# Reading a Binder Interface Through Single Mutations: A Helical Minibinder Against a Viral Endonuclease

The target was an endonuclease, an enzyme that cuts nucleic acid strands internally, from an unclassified Alphabaculovirus. The chain used may be only one domain of it.

Target sequence: MFDNRLYSIYIIQTDKNQYYTGITSNVKKRFQQHVNGNGAKFLKCKNKIELVFQTPYTMCLSCSLKVEKKIKKRTKAFKIKLIKGCVDITKLVPPICRKRLCK

The binder was a minibinder of 77 residues, built mostly from helices.

Starting binder sequence: PEEVVDILIEGIQDIATYDDADSRSESGDDILSIVKDLGLSGSKRILAALRRLAEKIRKEEFAEYLLEEVDEMEKQN

The two are predicted to dock like this:
Amino acid sequence: MFDNRLYSIYIIQTDKNQYYTGITSNVKKRFQQHVNGNGAKFLKCKNKIELVFQTPYTMCLSCSLKVEKKIKKRTKAFKIKLIKGCVDITKLVPPICRKRLCK
Amino acid sequence: PEEVVDILIEGIQDIATYDDADSRSESGDDILSIVKDLGLSGSKRILAALRRLAEKIRKEEFAEYLLEEVDEMEKQN
């Protein structure tokens, strides 16, 4: 099986000021799943969630997982900087996917 | 090819290295979604990797949920 899909990294903020970081090939669909209670277990009991960040769909699965790993090993303050546009996420992207970002 | 399965297994293994249970559950839920979207719910290699993750985090609430999801995927395939 071969995956030609491109992925976005996205961040959801809860009404308790918690941040959920995720990866998907369709942010709108995945976010709606979270809103409907059909998504992540962590988000099912939250009444108010907001999509506060997403990347363009430019990364393959492998690169998106590596970037997500880097983000999840960082602090909440780093995630806030990312949401505010103070961090250049392309600097976290492996070289193989950087070519797509240049277009 | 099995390249996508290899990529997902590595991602699953990486989850156990995260610093807190919330990060592990977040990544676990997203990987479950990706596995289903790609039609890989029947992959014995992926199901085994998810069970190994659940064992590594067996004290966390997410582990029971993860095993339930794996059992359901196995039953439907």
């Amino acid at each position: 099986m071969f995956d030609n899909r491109l992925y976005s990294i996205y961040i959801i903020q809860t009404d308790k000021n918690q941040y959920y970081t995720g990866i998907t090939s369709n942010v709108k669909k995945r976010f709606q799943q979270h809103v409907n209670g059909n998504g992540a277990k962590f988000l099912k009991c939250k009444n108010k969630i907001e999509l506060v960040f997403q990347t363009p769909y430019t990364m393959c699965l492998s690169c998106s997982l590596k970037v997500e790993k880097k983000i999840k090993k960082r602090t909440k303050a780093f995630k806030i900087k990312l949401i505010k546009g103070c961090v250049d996420i392309t600097k976290l992207v492996p070289p193989i996917c950087r070519k797509r970002l240049c277009k | 090819p099995e390249e996508v399965v290899d990529i997902l297994i590595e991602g699953i293994q990486d989850i156990a290295t995260y610093d807190d249970a919330d990060s592990r559950s977040e990544s676990g839920d997203d990987i479950l979604s990706i596995v289903k979207d790609l039609g890989l719910s029947g992959s014995k290699r992926i199901l085994a990797a998810l069970r190994r993750l659940a064992e590594k985090i067996r004290k966390e609430e997410f582990a029971e949920y993860l095993l339930e999801e794996v059992d359901e995927m196995e039953k439907q395939n």

Structures and outcomes alike were computed here; nothing was measured in a laboratory.

The site on the target combined several kinds of surface. Its N-terminal residues M1, F2 and D3 lay at one edge, near the greasy side chains of L61 and L65. A strand running from Y19 to I23 offered exposed backbone. Around these lay many positive charges, among them R5, R30, K41, K69, K72, K73 and K79, with the acidic E68 in their midst.

The starting binder met this site mainly with two helices. On helix 1, V4, I7 and L8 faced the target's N-terminus and L61, while D14 formed a salt bridge with K69. Y18, in the loop that followed, lay against K69, K72 and K73. Helix 2 supplied most of the remaining contacts, from D22 to L38, and helix 4 added E61 and Y65 beside K41. Each variant below changed one binder residue in the best design so far.

## Helix 1 at the target's N-terminus

The first mutation was V4I, near the start of helix 1. After V4I, the predicted affinity for the target was about the same. V4 had touched F2 and D3 of the target; I4 kept only the contact with D3. Both side chains are hydrophobic and similar in size, which probably explains the small effect. The starting design remained the best so far.

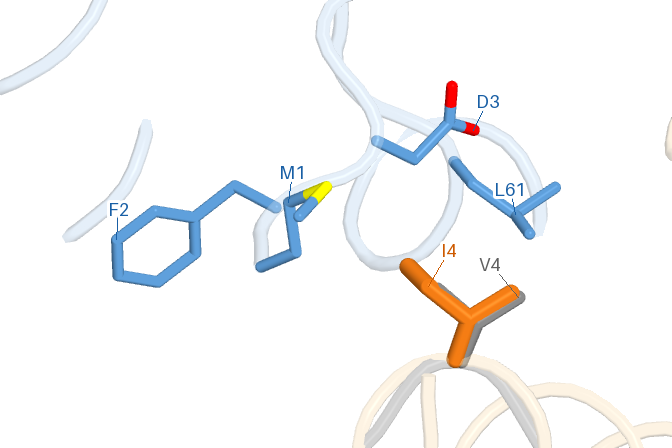
V4I on the binder, with the old side chain in gray, the new one in orange and target residues M1, F2, D3 and L61 in blue. Here and below, any dashes link polar atoms that lie close in one sampled model; a bond that most other predictions lack is treated as absent in the text.

The next variant carried I7K, one helical turn further along. Following I7K, the binder was predicted to bind the target more weakly. I7 had rested against L61 and S62. K7 kept S62 but lost L61, and its positive charge came near the target's K66. A charged side chain was likely a poor replacement for a greasy one beside leucine, so I7 was retained.

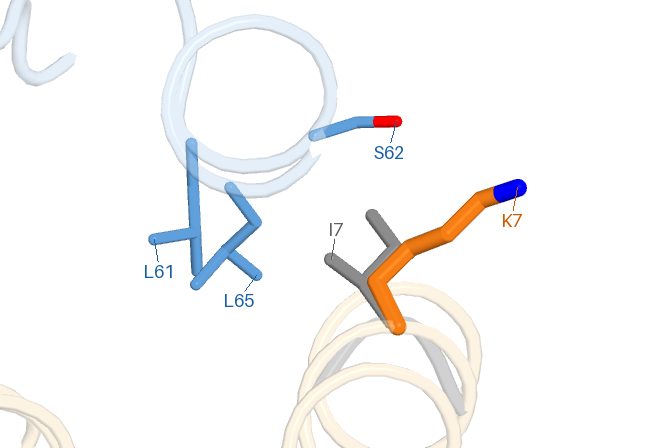
I7K on the binder, shown with target residues L61, S62 and L65.

## The first turns of helix 2

S23 sat near the start of helix 2, close to K72 but with little real contact. The mutation was S23D. Introduce S23D, and what you get is a predicted improvement in binding. D23 formed a salt bridge with K79, lay against K72 and hydrogen-bonded to K72 through its own backbone. A negative charge among lysines is the likely reason. S23D was carried forward in the new best design.

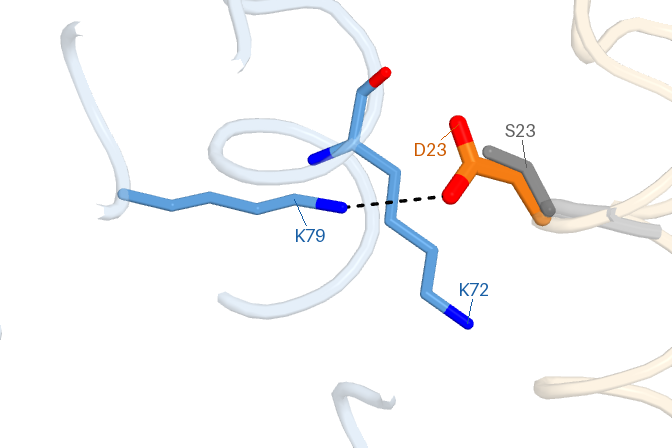
S23D on the binder, shown with target residues K72 and K79.

E26L followed, one turn further on. Carrying E26L, the binder was predicted to form a weaker interaction with the target than the best design so far. The side chain of E26 had hydrogen-bonded to the backbone of T21 and formed a salt bridge with K72, while its backbone had bonded to Y20. L26 kept only slight contact with Y20 and K72. Leucine cannot replace a polar side chain's hydrogen bonds or charge, which plausibly accounts for the loss. E26 stayed.

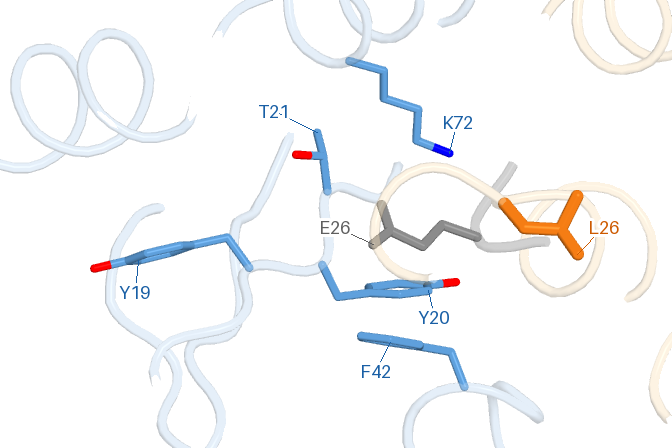
E26L on the binder, shown with target residues Y19, Y20, T21, F42 and K72.

The neighbouring residue was then changed by S27Y. After S27Y, the predicted affinity for the target was far lower. S27 had made hydrogen bonds to both E68 and K72. Y27 still lay against those two residues but made neither bond, and both Y18 and D23 lost contacts with K72. Tyrosine's bulk was probably too much for a place that had held a small serine. The mutation was not kept.

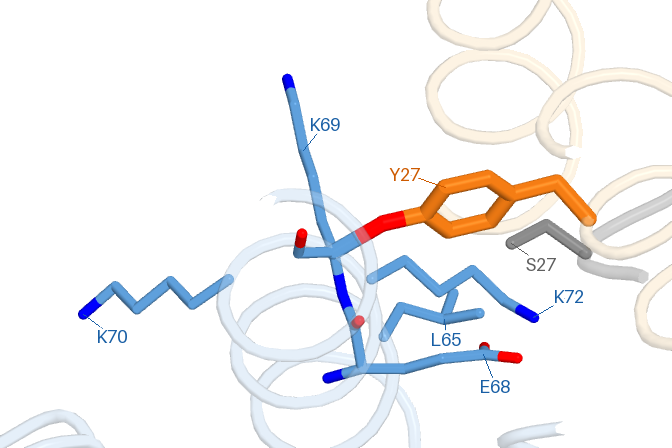
S27Y on the binder, shown with target residues L65, E68, K69, K70 and K72.

V4I was then tried again, this time in the background containing D23. Following V4I, the binder was predicted to bind the target about as strongly as before. V4 now only grazed D3 and L61, and I4 rested on D3. The extra carbon again seems to have mattered little, and V4 remained.

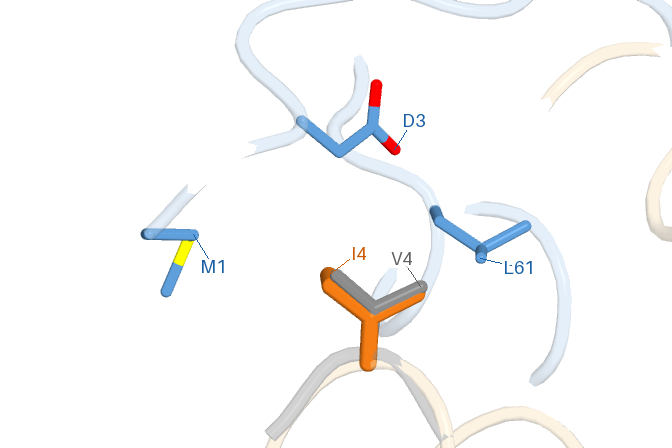
V4I on the binder in the background containing D23, shown with target residues M1, D3 and L61.

Position 27 was revisited with S27P. Introduce S27P, and what you get is a large predicted decline in binding. P27 had no lasting contact with the target, so the hydrogen bonds to E68 and K72 disappeared. E26 gained contacts with K41 and F42, but D23 lost its contacts with K72. Proline's side chain cannot form hydrogen bonds, a likely part of the problem. S27 was retained.

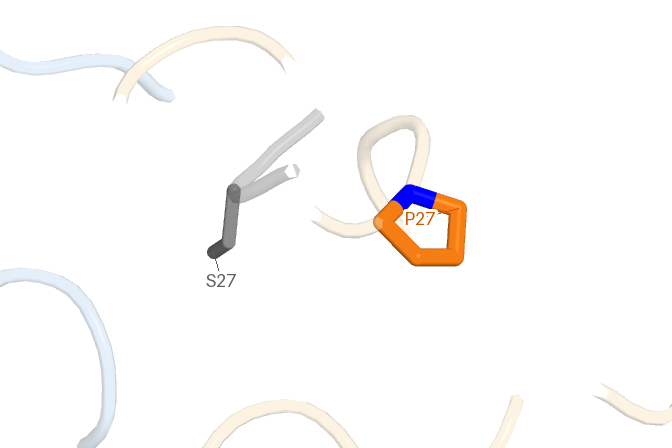
S27P, with the old binder laid onto the new pose and no target residue close enough to be drawn.

I31Y changed a hydrophobic residue further along the same helix. Carrying I31Y, the binder was predicted to form a far weaker interaction with the target than the best design so far. Both I31 and Y31 touched L65, so the direct contact does not explain the result. Elsewhere, S27 lost its hydrogen bonds to E68 and K72, and D23 lost its backbone bond to K72. The larger side chain may have disturbed the fit of the helix. I31 stayed.

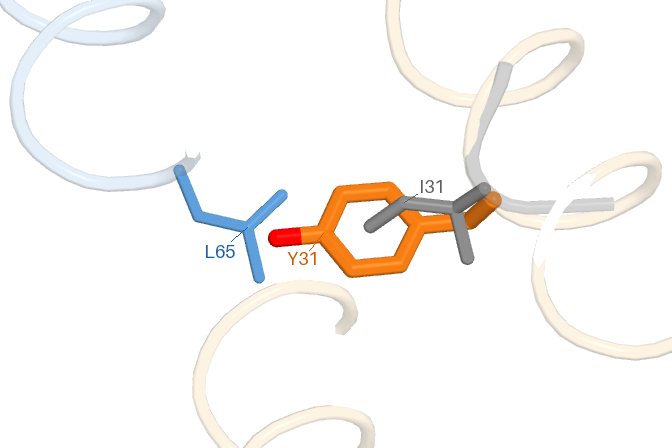
I31Y on the binder, shown with target residue L65.

## The loop after helix 1, and position 26

Y18 lay in the loop joining the first two helices, against the side chains of K69 and K72. It was replaced through Y18D. After Y18D, the predicted affinity for the target was lower. D18 formed a salt bridge with K69, but D14 lost the one it had made with the same lysine, and D23 lost its salt bridge with K79. One new charge pair probably could not make up for the lost bulk and the disrupted pairs nearby. Y18 was kept.

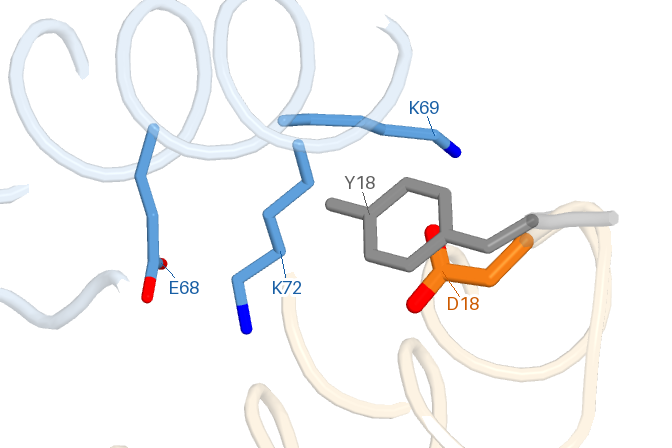
Y18D on the binder, shown with target residues E68, K69 and K72.

E26Q exchanged an acid for a neutral amide of nearly the same size. Following E26Q, the binder was predicted to bind the target more strongly. The salt bridge with K72 was lost, but the side chain of Q26 hydrogen-bonded to the backbone of both Y19 and T21 and also lay against F42. The backbone bond to Y20 remained. A neutral polar group probably suited this stretch of strand better than a full charge. E26Q joined S23D in the best design so far.

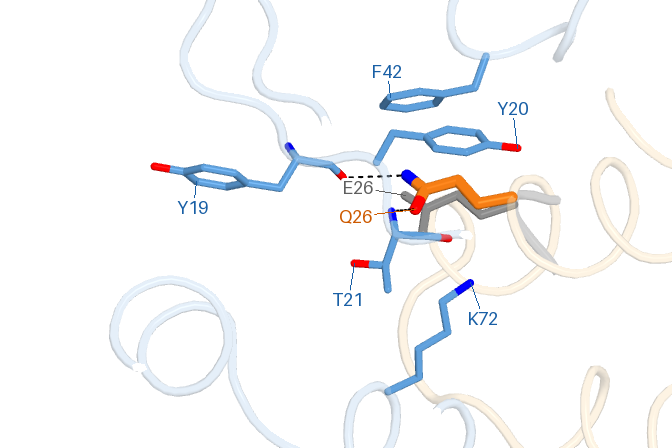
E26Q on the binder, shown with target residues Y19, Y20, T21, F42 and K72.

The loop residue was changed again, by Y18R. Introduce Y18R, and what you get is a predicted decline in binding. R18 formed a salt bridge with E68 and lay against K69, but it also brought a positive charge close to K72. T17 lost its hydrogen bonds to K73. Repulsion between like charges likely outweighed the single favorable pair, and Y18 remained.

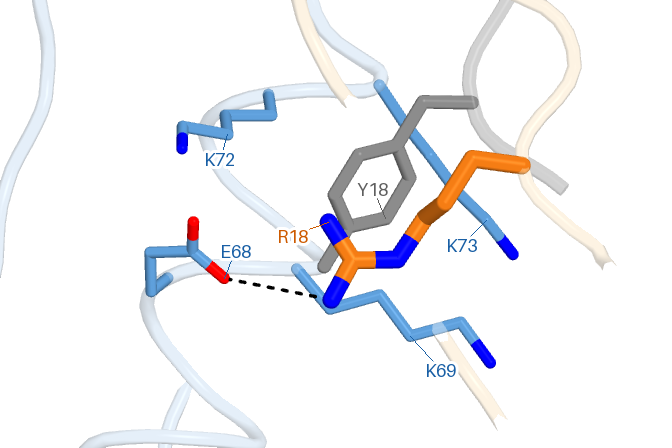
Y18R on the binder, shown with target residues E68, K69, K72 and K73.

## Helix 4 and the first turn of helix 1

V70T lay on helix 4, away from the target. Carrying V70T, the binder was predicted to form an interaction with the target that about matched that of the best design so far. Neither side chain made a lasting contact, which fits the result. D23 did lose its backbone bond to K72, so the loss of that contact alone need not signal a weaker prediction. V70 was retained.

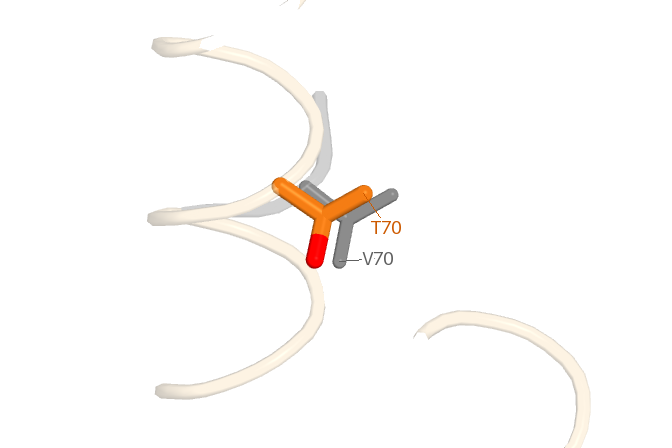
V70T on the binder, with no target residue close enough to be drawn.

E3Y changed a residue at the start of helix 1 that only grazed F2. After E3Y, the predicted affinity for the target was about the same. Y3 found no lasting contact, so its aromatic ring had little to act on. E3 remained.

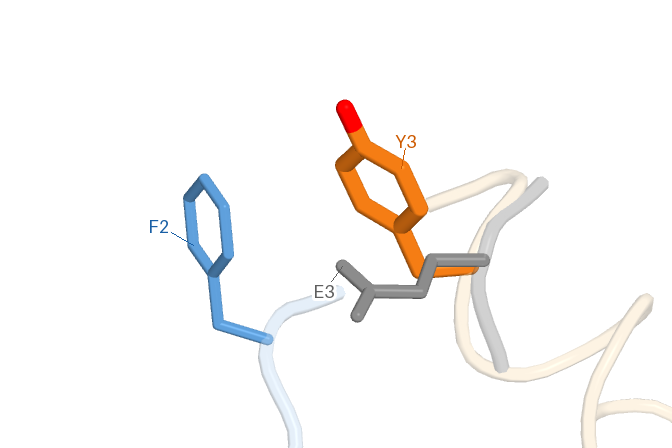
E3Y on the binder, shown with target residue F2.

## The middle of helix 2

D30 faced the target's strand and had many partners. The mutation was D30S. Following D30S, the binder was predicted to bind the target more strongly. D30 had formed a salt bridge with R30 and hydrogen bonds to Y10, Y20 and the backbone of I23. S30 kept only the bond to the backbone of I23, and backbone bonds from Q26 and D29 were lost as well. The contacts therefore do not explain the gain. In the starting design D30 had also lain near the acidic E68, so reduced repulsion is one possibility. D30S was carried forward with S23D and E26Q.

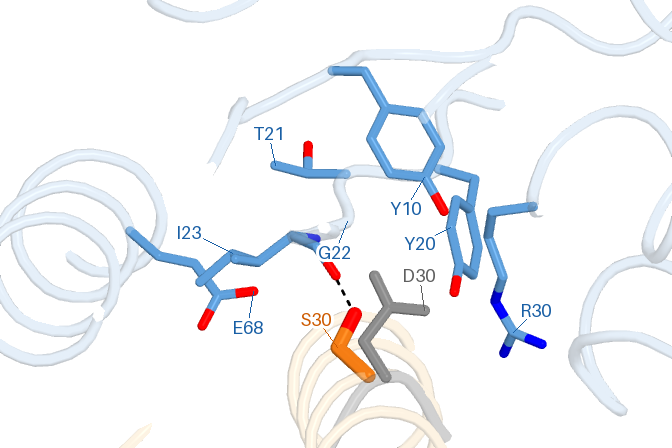
D30S on the binder, shown with target residues Y10, Y20, T21, G22, I23, R30 and E68.

Position 26, now glutamine, was changed by Q26L. Introduce Q26L, and what you get is a predicted decline in binding. L26 touched Y20, A40 and F42 but gave up the hydrogen bonds to the backbone of Y19 and T21. Greasy contact probably could not pay for those polar ones. Q26 stayed.

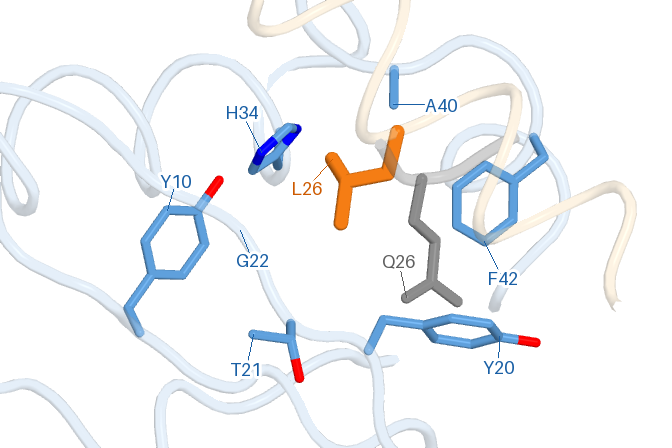
Q26L on the binder, shown with target residues Y10, Y20, T21, G22, H34, A40 and F42.

Q26R tested a positive charge at the same place. Carrying Q26R, the binder was predicted to form a far weaker interaction with the target than the best design so far. R26 kept its contacts with Y20 and F42 and its hydrogen bond to the backbone of Y19, but lost the one to T21. Nearby, Y18 and D23 each lost a contact with K72. Another positive charge was probably unwelcome on so lysine-rich a surface. Q26 was retained.

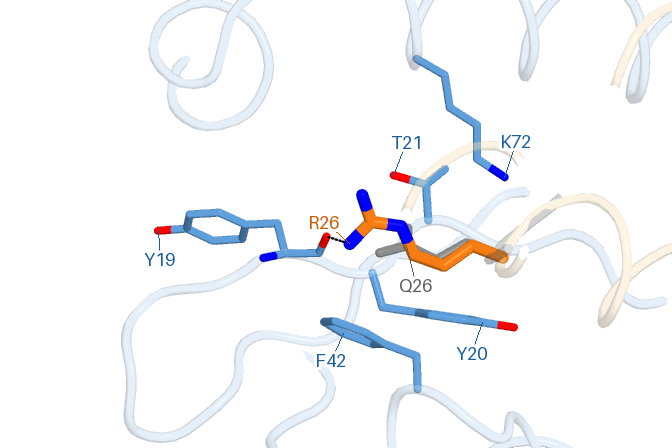
Q26R on the binder, shown with target residues Y19, Y20, T21, F42 and K72.

## The loop and helix 4 beside the lysines

Y18L put a smaller hydrophobic residue in the loop. After Y18L, the predicted affinity for the target was about the same. Y18 had spread across K69, K72 and K73, whereas L18 touched only K72; I31 gained contact with L65. An uncharged, greasy side chain appears to have been enough here, with no clear need for an aromatic ring. Y18 was kept.

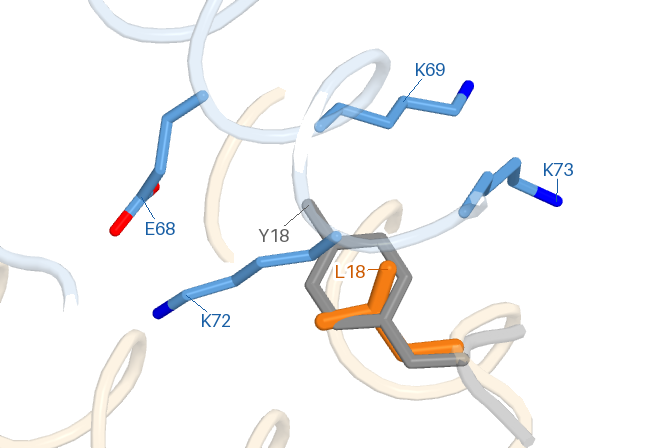
Y18L on the binder, shown with target residues E68, K69, K72 and K73.

Y65F removed a hydroxyl group from helix 4. Following Y65F, the binder was predicted to bind the target about as strongly as before. Both side chains lay against K41, which suggests that the ring mattered more than the hydroxyl. Y65 remained.

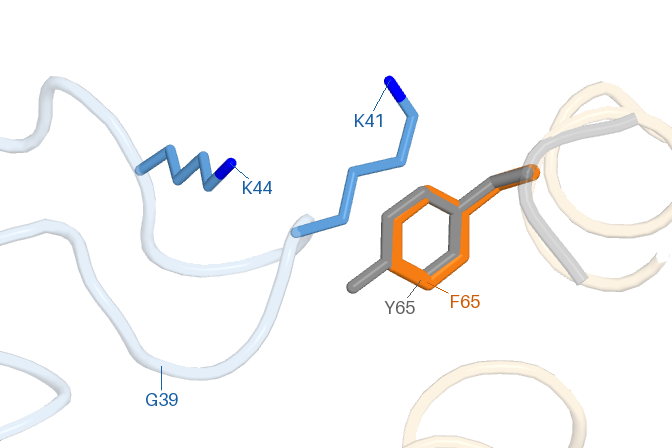
Y65F on the binder, shown with target residues G39, K41 and K44.

## The finished design

The best design overall was the one carrying S23D/E26Q/D30S. Its predicted binding was far stronger than that of the starting design, and its interface was modelled with confidence.

Final binder sequence: PEEVVDILIEGIQDIATYDDADDRSQSGDSILSIVKDLGLSGSKRILAALRRLAEKIRKEEFAEYLLEEVDEMEKQN

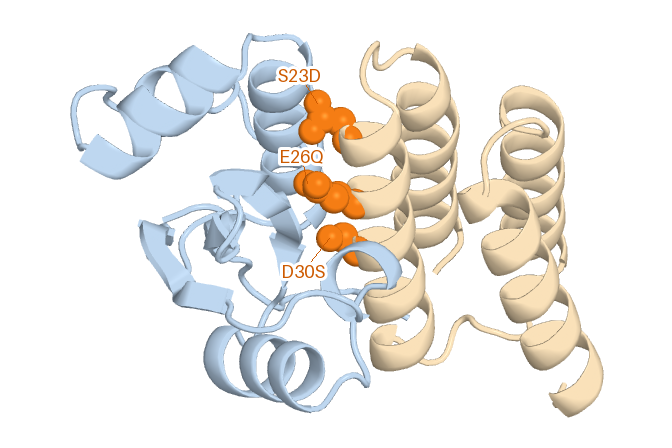
The whole final complex, with the target in pale blue, the binder in pale orange and the side chains that differ from the start as orange spheres.

## What this target wants from a binder

The predictions favor a binder that lays helix 2 along the target's strand and lysines, with helix 1 covering L61. Position 7 calls for a hydrophobic side chain, since lysine was predicted to weaken binding there. Position 4 tolerates either valine or isoleucine.

Near K72 and K79, an acid at position 23 is favored, although only aspartate was tried. Negative charge is not a general remedy: at position 18 aspartate and arginine were both predicted to be worse than tyrosine, while leucine was about equal. That loop position seems to want uncharged, hydrophobic bulk.

Position 26 is best served by a neutral polar side chain that can reach the strand's backbone. Glutamine was predicted to outdo glutamate, and leucine and arginine both fell short of it. Position 27 favors a small serine that can hydrogen-bond to E68 and K72, with tyrosine and proline both costly. At position 30 serine was favored over aspartate, for reasons the contacts leave open. Position 31 favors isoleucine over tyrosine, and an aromatic ring at position 65 suffices with or without its hydroxyl.

What to avoid, on these predictions, is added positive charge facing the lysines, bulk at positions 27 and 31, and the assumption that more contacts always mean stronger binding. D30S lost several and was still predicted to improve the design.